# Editing a nanobody against an addiction module protein

The nanobody covers a largely helical surface on an addiction module protein from Gammaproteobacteria, combining a hydrophobic patch, a polar helix face and a neighbouring loop. All structures and binding outcomes described here are computed, and none is an experimental measurement.

Target sequence: MKTLENYPIVELKLIYHLLSAQVPLHPELIESELLRDIQSCLLHQAMIEGIEVSTHEAWTEWLIRK

Starting nanobody: QVQLQESGGGLVQAGDSLRLSCAASGRTFSIFKVGWFRQAPGKEREFVAGIVLFFGMTHYADFVKGRFTISRDNVKNTVYLQMNSLKPEDTAVYYCAASPLFGRLTDPEAYDYWGQGTQVTVSS

Residues are numbered sequentially along each chain, without an antibody numbering scheme. Initially, CDR1 reaches the target's V53–T55 loop, CDR2 lies against its V23, P24, I30 and H56, and CDR3 spans its I30 and the helix carrying R36 and Q39. Each variant is built on and compared with the current lead, the best design so far, which at first is the starting nanobody.

## L101P/G103K

In CDR3, L101 rests on the target's R36, Q39 and S40, while G103 makes a backbone-to-backbone hydrogen bond with target I30. Predicted affinity is far lower with proline and lysine here, and no reliable pose emerges. Proline restricts the backbone and lysine adds bulk, so either could distort the loop.

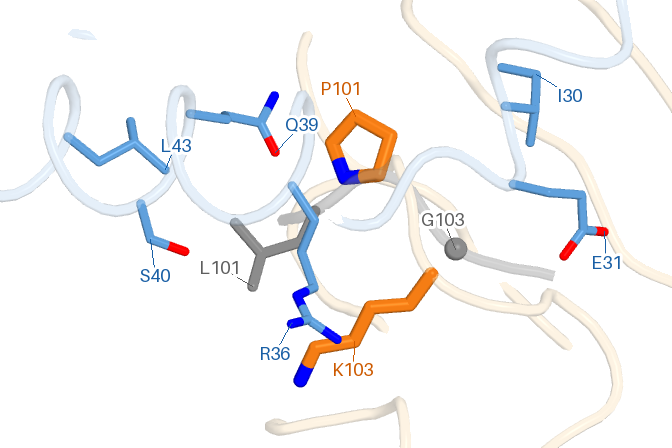
L101P/G103K near target I30, R36 and Q39, with old side chains in gray, new ones in orange and target residues in blue. Here and below, any dashes link polar atoms that lie close in one sampled model; the description keeps to bonds found in a majority of the models.

## L101P/F102Y

The same proline now accompanies an edit to F102, which contacts the target's Y16, V23, L29, I30, L35, R36 and Q39. The predicted effect is strongly negative, with no dependable binding geometry. A tyrosine hydroxyl may suit this mostly hydrophobic pocket poorly, but the proline alone could be responsible.

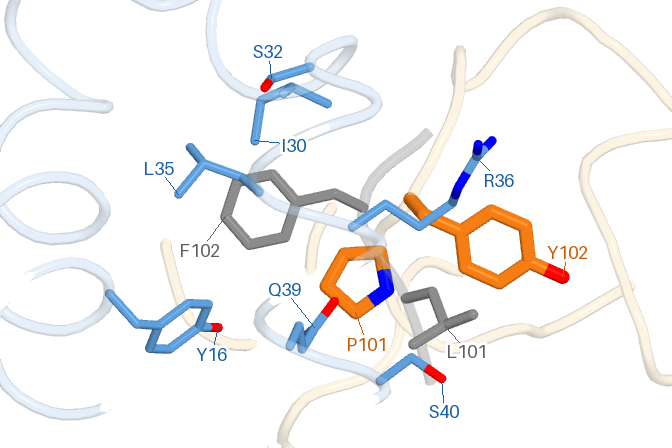
L101P/F102Y laid onto the earlier design's pose, with target Y16, I30, L35 and Q39.

## F29W/F55H/G103M

Binder F29 touches the target's V53–T55 loop, binder F55 covers its S20, V23, P24 and I30, and G103 bonds to the I30 backbone. This variant is much less likely to bind, by the model, and cannot be placed with certainty. Histidine is more polar than the patch it would cover, and the other edits add bulk; their contributions cannot be separated.

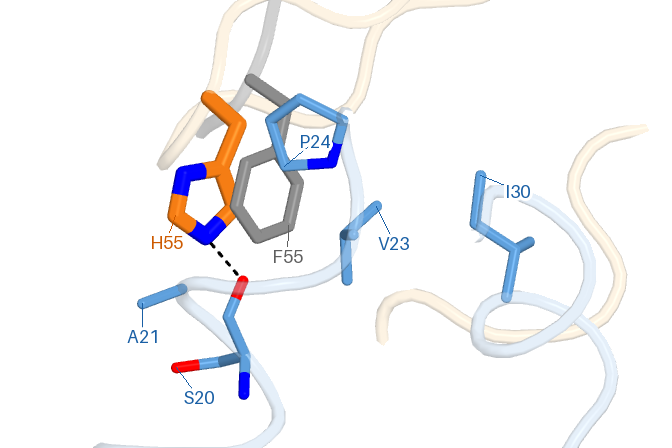
F55H beside target S20, V23, P24 and I30.

## F32V/L101P/R104G

Binder F32 leans on target I30, L101 lies along the R36–S40 stretch, and R104 forms a salt bridge with target E31. Together the edits are predicted to be severely damaging, leaving the pose unresolved. Lost hydrophobic area, the missing charge and the proline are all plausible causes.

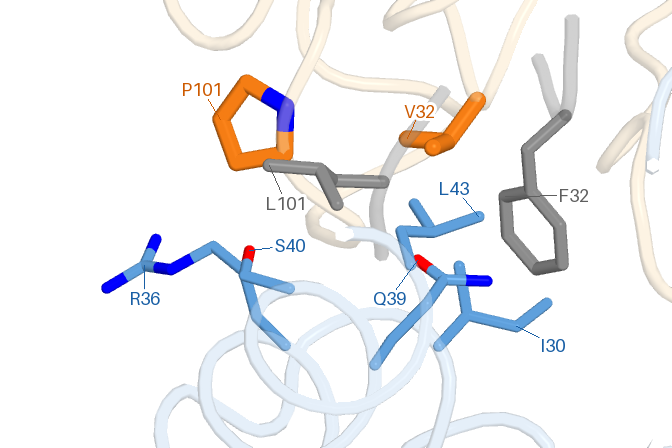
F32V and L101P with target I30, R36, Q39 and S40.

## F102L

This edit puts a smaller, aliphatic side chain in the pocket bounded by target Y16, V23 and L35. It is predicted to be tolerated, with essentially no change, and is not carried forward. Leucine keeps target I30, L35, R36 and Q39 but no longer reaches Y16, V23 or L29, and binder F32 leaves I30. A new hydrogen bond from binder S30 to the backbone of target V53 may compensate.

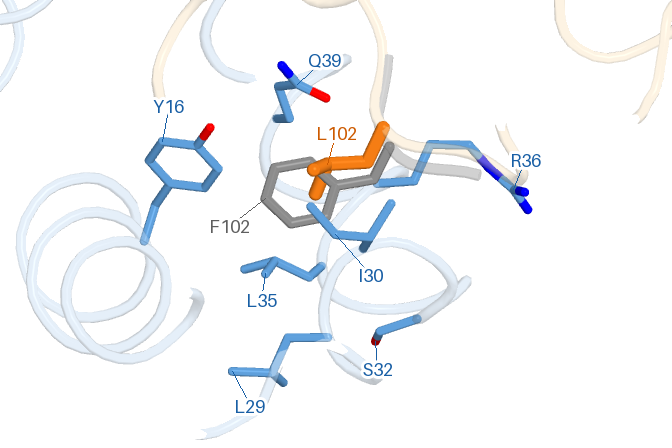
F102L among target Y16, L29, I30, L35 and Q39.

## F54R/F55I

In CDR2, F54 sits against target H56, and F55 covers the patch around target V23 and P24. The variant is predicted to bind worse and has no trustworthy pose. Both positions lose a flat aromatic face, which probably fits these surfaces better than a charged or branched side chain.

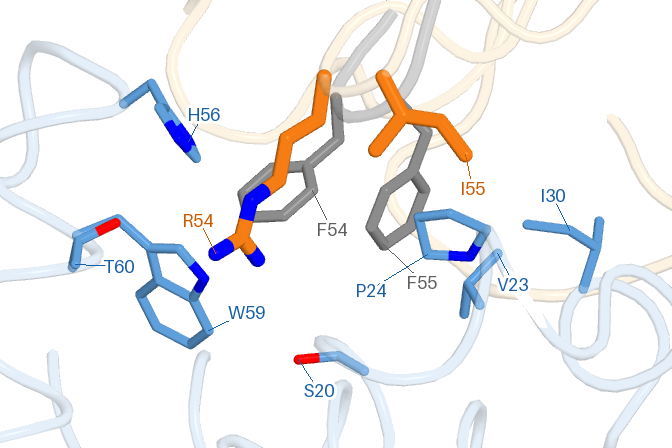
F54R/F55I laid onto the earlier design's pose, with target V23, P24, I30 and H56.

## L101R

Arginine replaces the leucine lying on target R36, Q39 and S40. Predicted affinity is lower, and the binder's placement becomes uncertain. Repulsion from target R36 is a reasonable explanation.

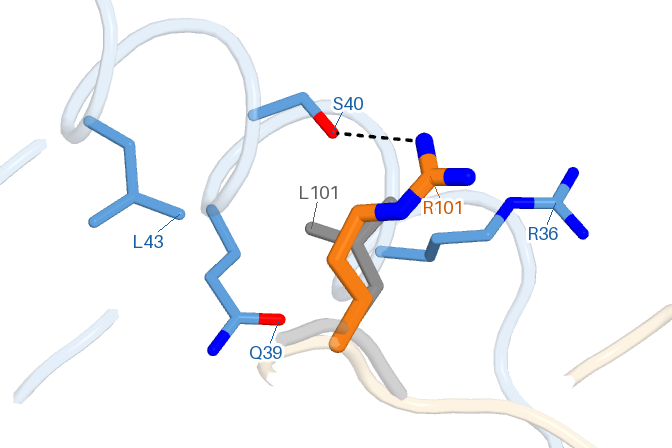
L101R near target R36, Q39, S40 and L43.

## L101G

Glycine removes the same side chain from the target helix altogether. The predicted effect is large and negative, again without a settled pose. Besides giving up packing, glycine may leave CDR3 too flexible.

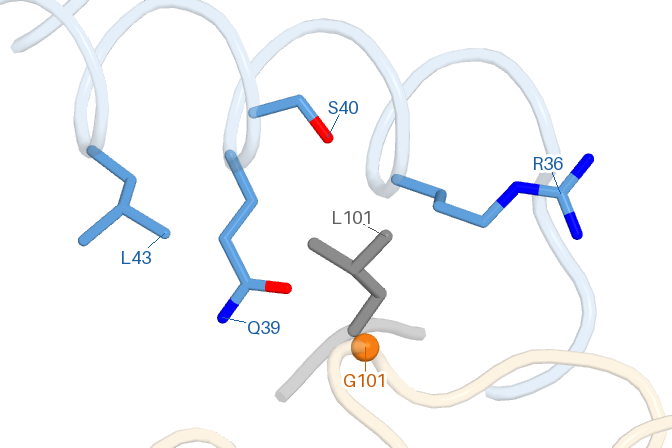
L101G near target R36, Q39, S40 and L43.

## L101A

Alanine trims the leucine on target R36, Q39 and S40 to a methyl group. The edit is predicted to be advantageous, and this variant becomes the current lead.

A101 hydrogen-bonds through its backbone to target Q39, and the pose shifts. Binder S30 bonds to the backbone of target S54, and binder I31 and F54 reach target W59. Meanwhile, binder F29 leaves target V53 and S54, and binder F32 leaves I30. Alanine may permit this repositioning without the looseness of glycine or the constraint of proline.

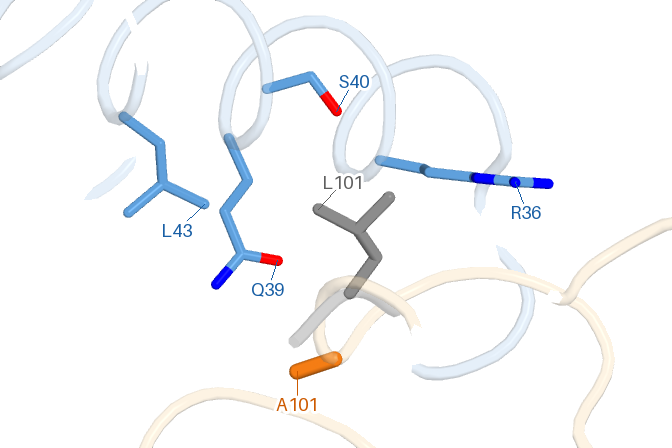
L101A near target R36, Q39, S40 and L43.

## F102L

In the shifted pose, F102 still contacts target Y16, V23, L29, I30, L35 and R36. Leucine is now predicted to bind far worse, and no convincing complex forms. With position 101 already trimmed, the interface may depend more heavily on the ring.

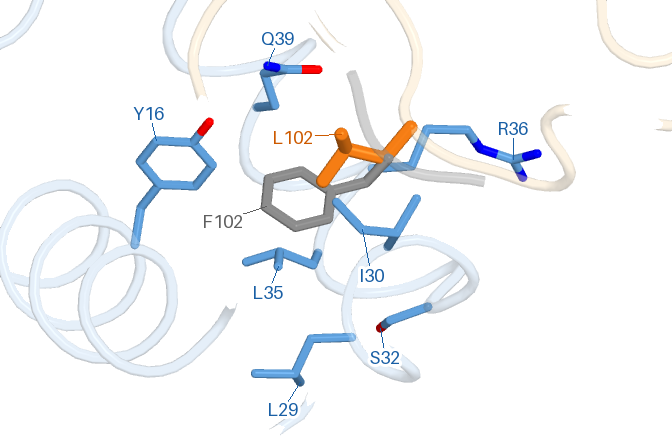
F102L with target Y16, L29, I30, L35 and R36.

## F29Y/P100L/A101L

In the current lead, binder F29 has no persistent contact, P100 touches target Q39 and L43, and A101 bonds to Q39 through its backbone. Predicted affinity is much higher after these edits, and all are carried forward.

Y29 packs against target L43, M47 and V53, L100 makes a backbone hydrogen bond to Q39, and the restored L101 returns to R36, Q39 and S40. Binder S30 now pairs with the backbone of target V53 and touches T55, and the backbone of binder I31 bonds to target H56. These replace their contacts with target S54 and W59. Better seating of CDR1 is a likely contributor, although no edit is isolated. Alanine's advantage at 101 may have been specific to its earlier setting.

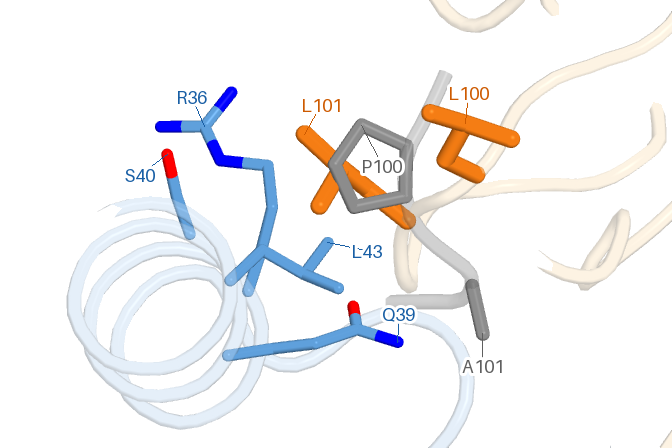
P100L and A101L along target R36, Q39, S40 and L43.

## F54K

Lysine replaces the CDR2 phenylalanine resting on target H56. By the model, this variant is far less likely to bind. K54 still touches H56, but binder S30 and I31 lose their hold on target V53, T55 and H56. New contacts from binder Y29 to target S54 and from the binder L105 backbone to target E31 apparently do not compensate. The ring may therefore help position CDR1.

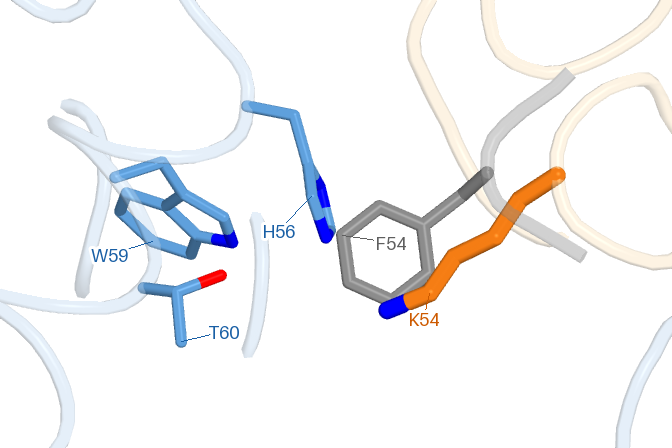
F54K beside target H56, W59 and T60.

## F102L

With L101 restored, F102 occupies its usual pocket between target Y16 and Q39. Exchanging it for leucine is predicted to be highly damaging. As in the starting design, leucine falls short of target Y16, V23 and L29. Here binder S30, I31 and M57 also lose contact with target T55, H56 and I30, respectively. The earlier tolerance seems to have required a compensating adjustment that this design does not make.

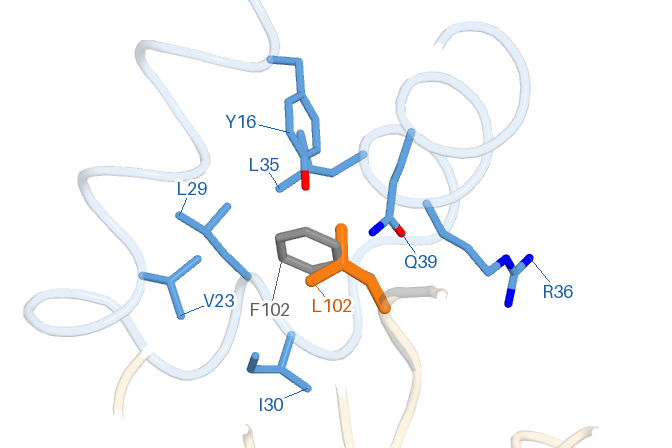
F102L among target Y16, V23, L29, I30 and L35.

## V52W/L100T/R104H

Binder V52 touches target I30, the L100 backbone bonds to Q39, and R104 lies against E31. Predicted affinity falls sharply, and the model finds no clear pose. Tryptophan may crowd I30, threonine may alter the loop, and histidine is shorter than arginine and mostly uncharged; none can be singled out.

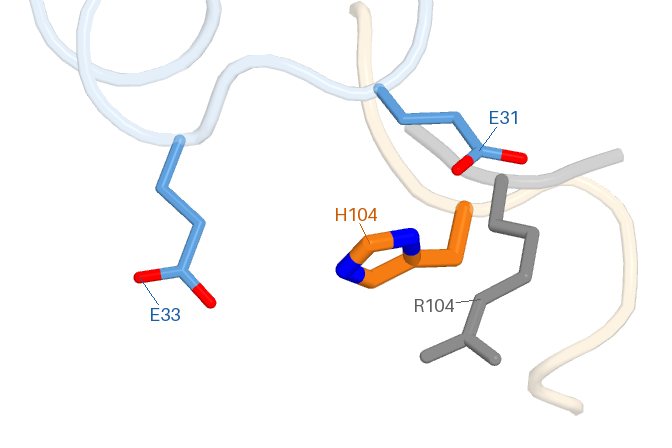
R104H near target E31 and E33.

## R27Y/A110K

Neither R27 in CDR1 nor A110 in CDR3 has a lasting target contact. The predicted effect of the pair is positive, making this the current lead.

K110 forms a salt bridge with target E33, though it also approaches the like-charged R36. Y27 only grazes target S54, but binder T28 now packs against E52 and hydrogen-bonds to the backbones of V53 and S54. Binder M57 leaves target I30. The gain could come from the charge pair, the tighter CDR1 backbone pairing, or both.

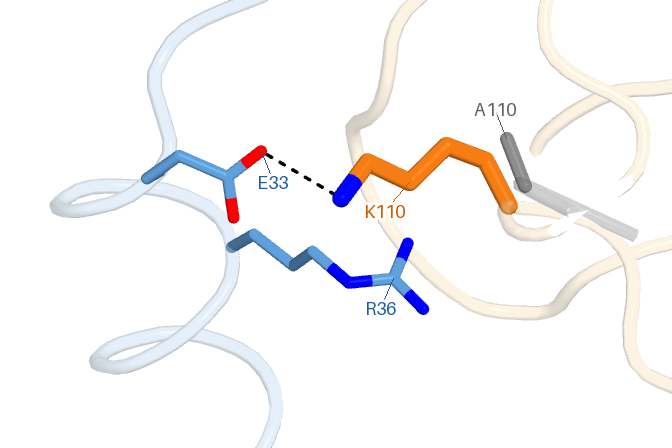
A110K beside target E33 and R36.

## F54G/L100P/K110Q

These edits alter the ring on target H56, the residue whose backbone bonds to Q39, and the lysine paired with E33. The variant is predicted to bind much worse. G54 makes no stable contact, P100 keeps the Q39 bond, and Q110 trades the salt bridge for a hydrogen bond to target R36. Binder T28 also detaches from the target loop. This resembles the CDR1 loosening seen with F54K, but the other edits may share responsibility.

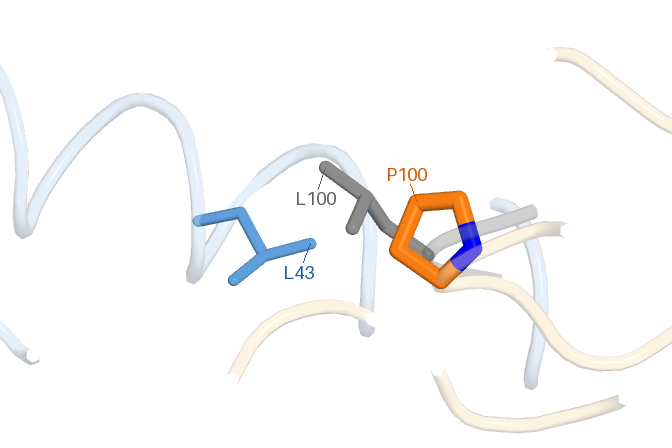
L100P next to target L43.

## G103S

Serine adds a small side chain to the binder residue that pairs with the backbone of target I30. Predicted affinity is far lower. That bond survives, but binder Y29 loses a hydrogen bond to the backbone of target I51, and K110 loses its salt bridge with E33. Binder K33 also moves away from target R36. The local contacts do not explain the loss; even a small side chain may tilt the binder enough to disturb distant interactions.

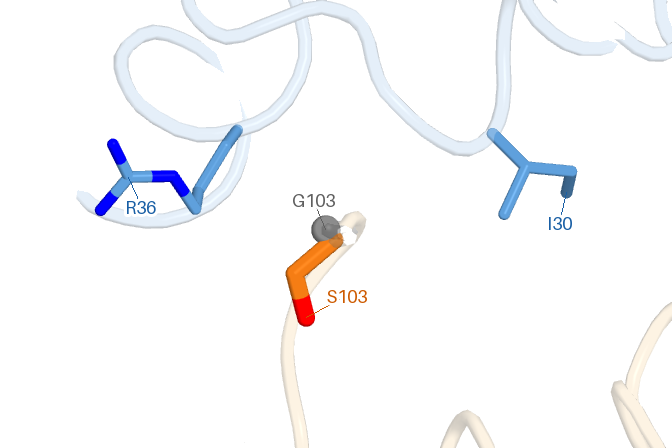
G103S between target I30 and R36.

## What the target wants from a binder

The best design overall carries R27Y/F29Y/P100L/A110K and retains the original L101. It has a well-defined modelled interface and is predicted to bind far better than the starting nanobody.

Final nanobody: QVQLQESGGGLVQAGDSLRLSCAASGYTYSIFKVGWFRQAPGKEREFVAGIVLFFGMTHYADFVKGRFTISRDNVKNTVYLQMNSLKPEDTAVYYCAASLLFGRLTDPEKYDYWGQGTQVTVSS

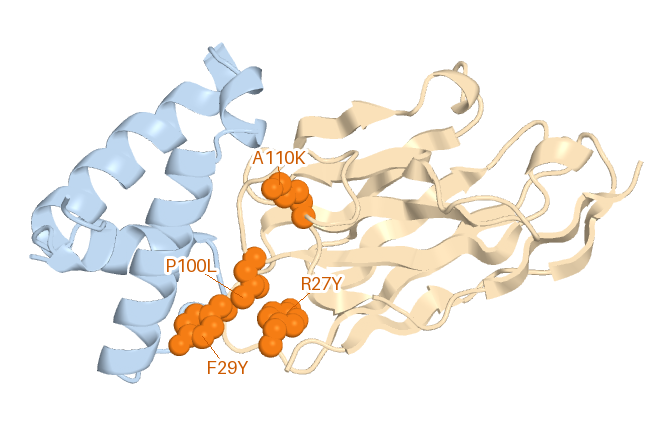
The final complex, with the target in pale blue, the binder in pale orange and side chains that differ from the start as orange spheres.

The predictions favor a hydrophobic core around target I30. Binder F102 fills the adjacent pocket as far as Y16, V23 and L29, supported by binder F32, V52 and F55. Position 103 is best left as glycine for close backbone pairing with I30, and position 54 as an aromatic ring against target H56. Along the target's Q39 helix, they favor an uncharged aliphatic residue at binder position 101, with leucine at both 100 and 101 in the best design.

At the edges, the favored arrangement places binder Y29 on target L43, M47 and V53, while binder T28 and S30 pair with the backbone of the target loop. Basic side chains at binder positions 104 and 110 meet target E31 and E33. These features were only tested in combination, so their individual value is less certain.

The predictions argue against glycine, arginine and probably proline at binder position 101, any side chain at 103, and loss of the ring at 54. Shrinking F102 is also disfavored, since it is neutral in the starting design but costly in both improved designs where it is tested.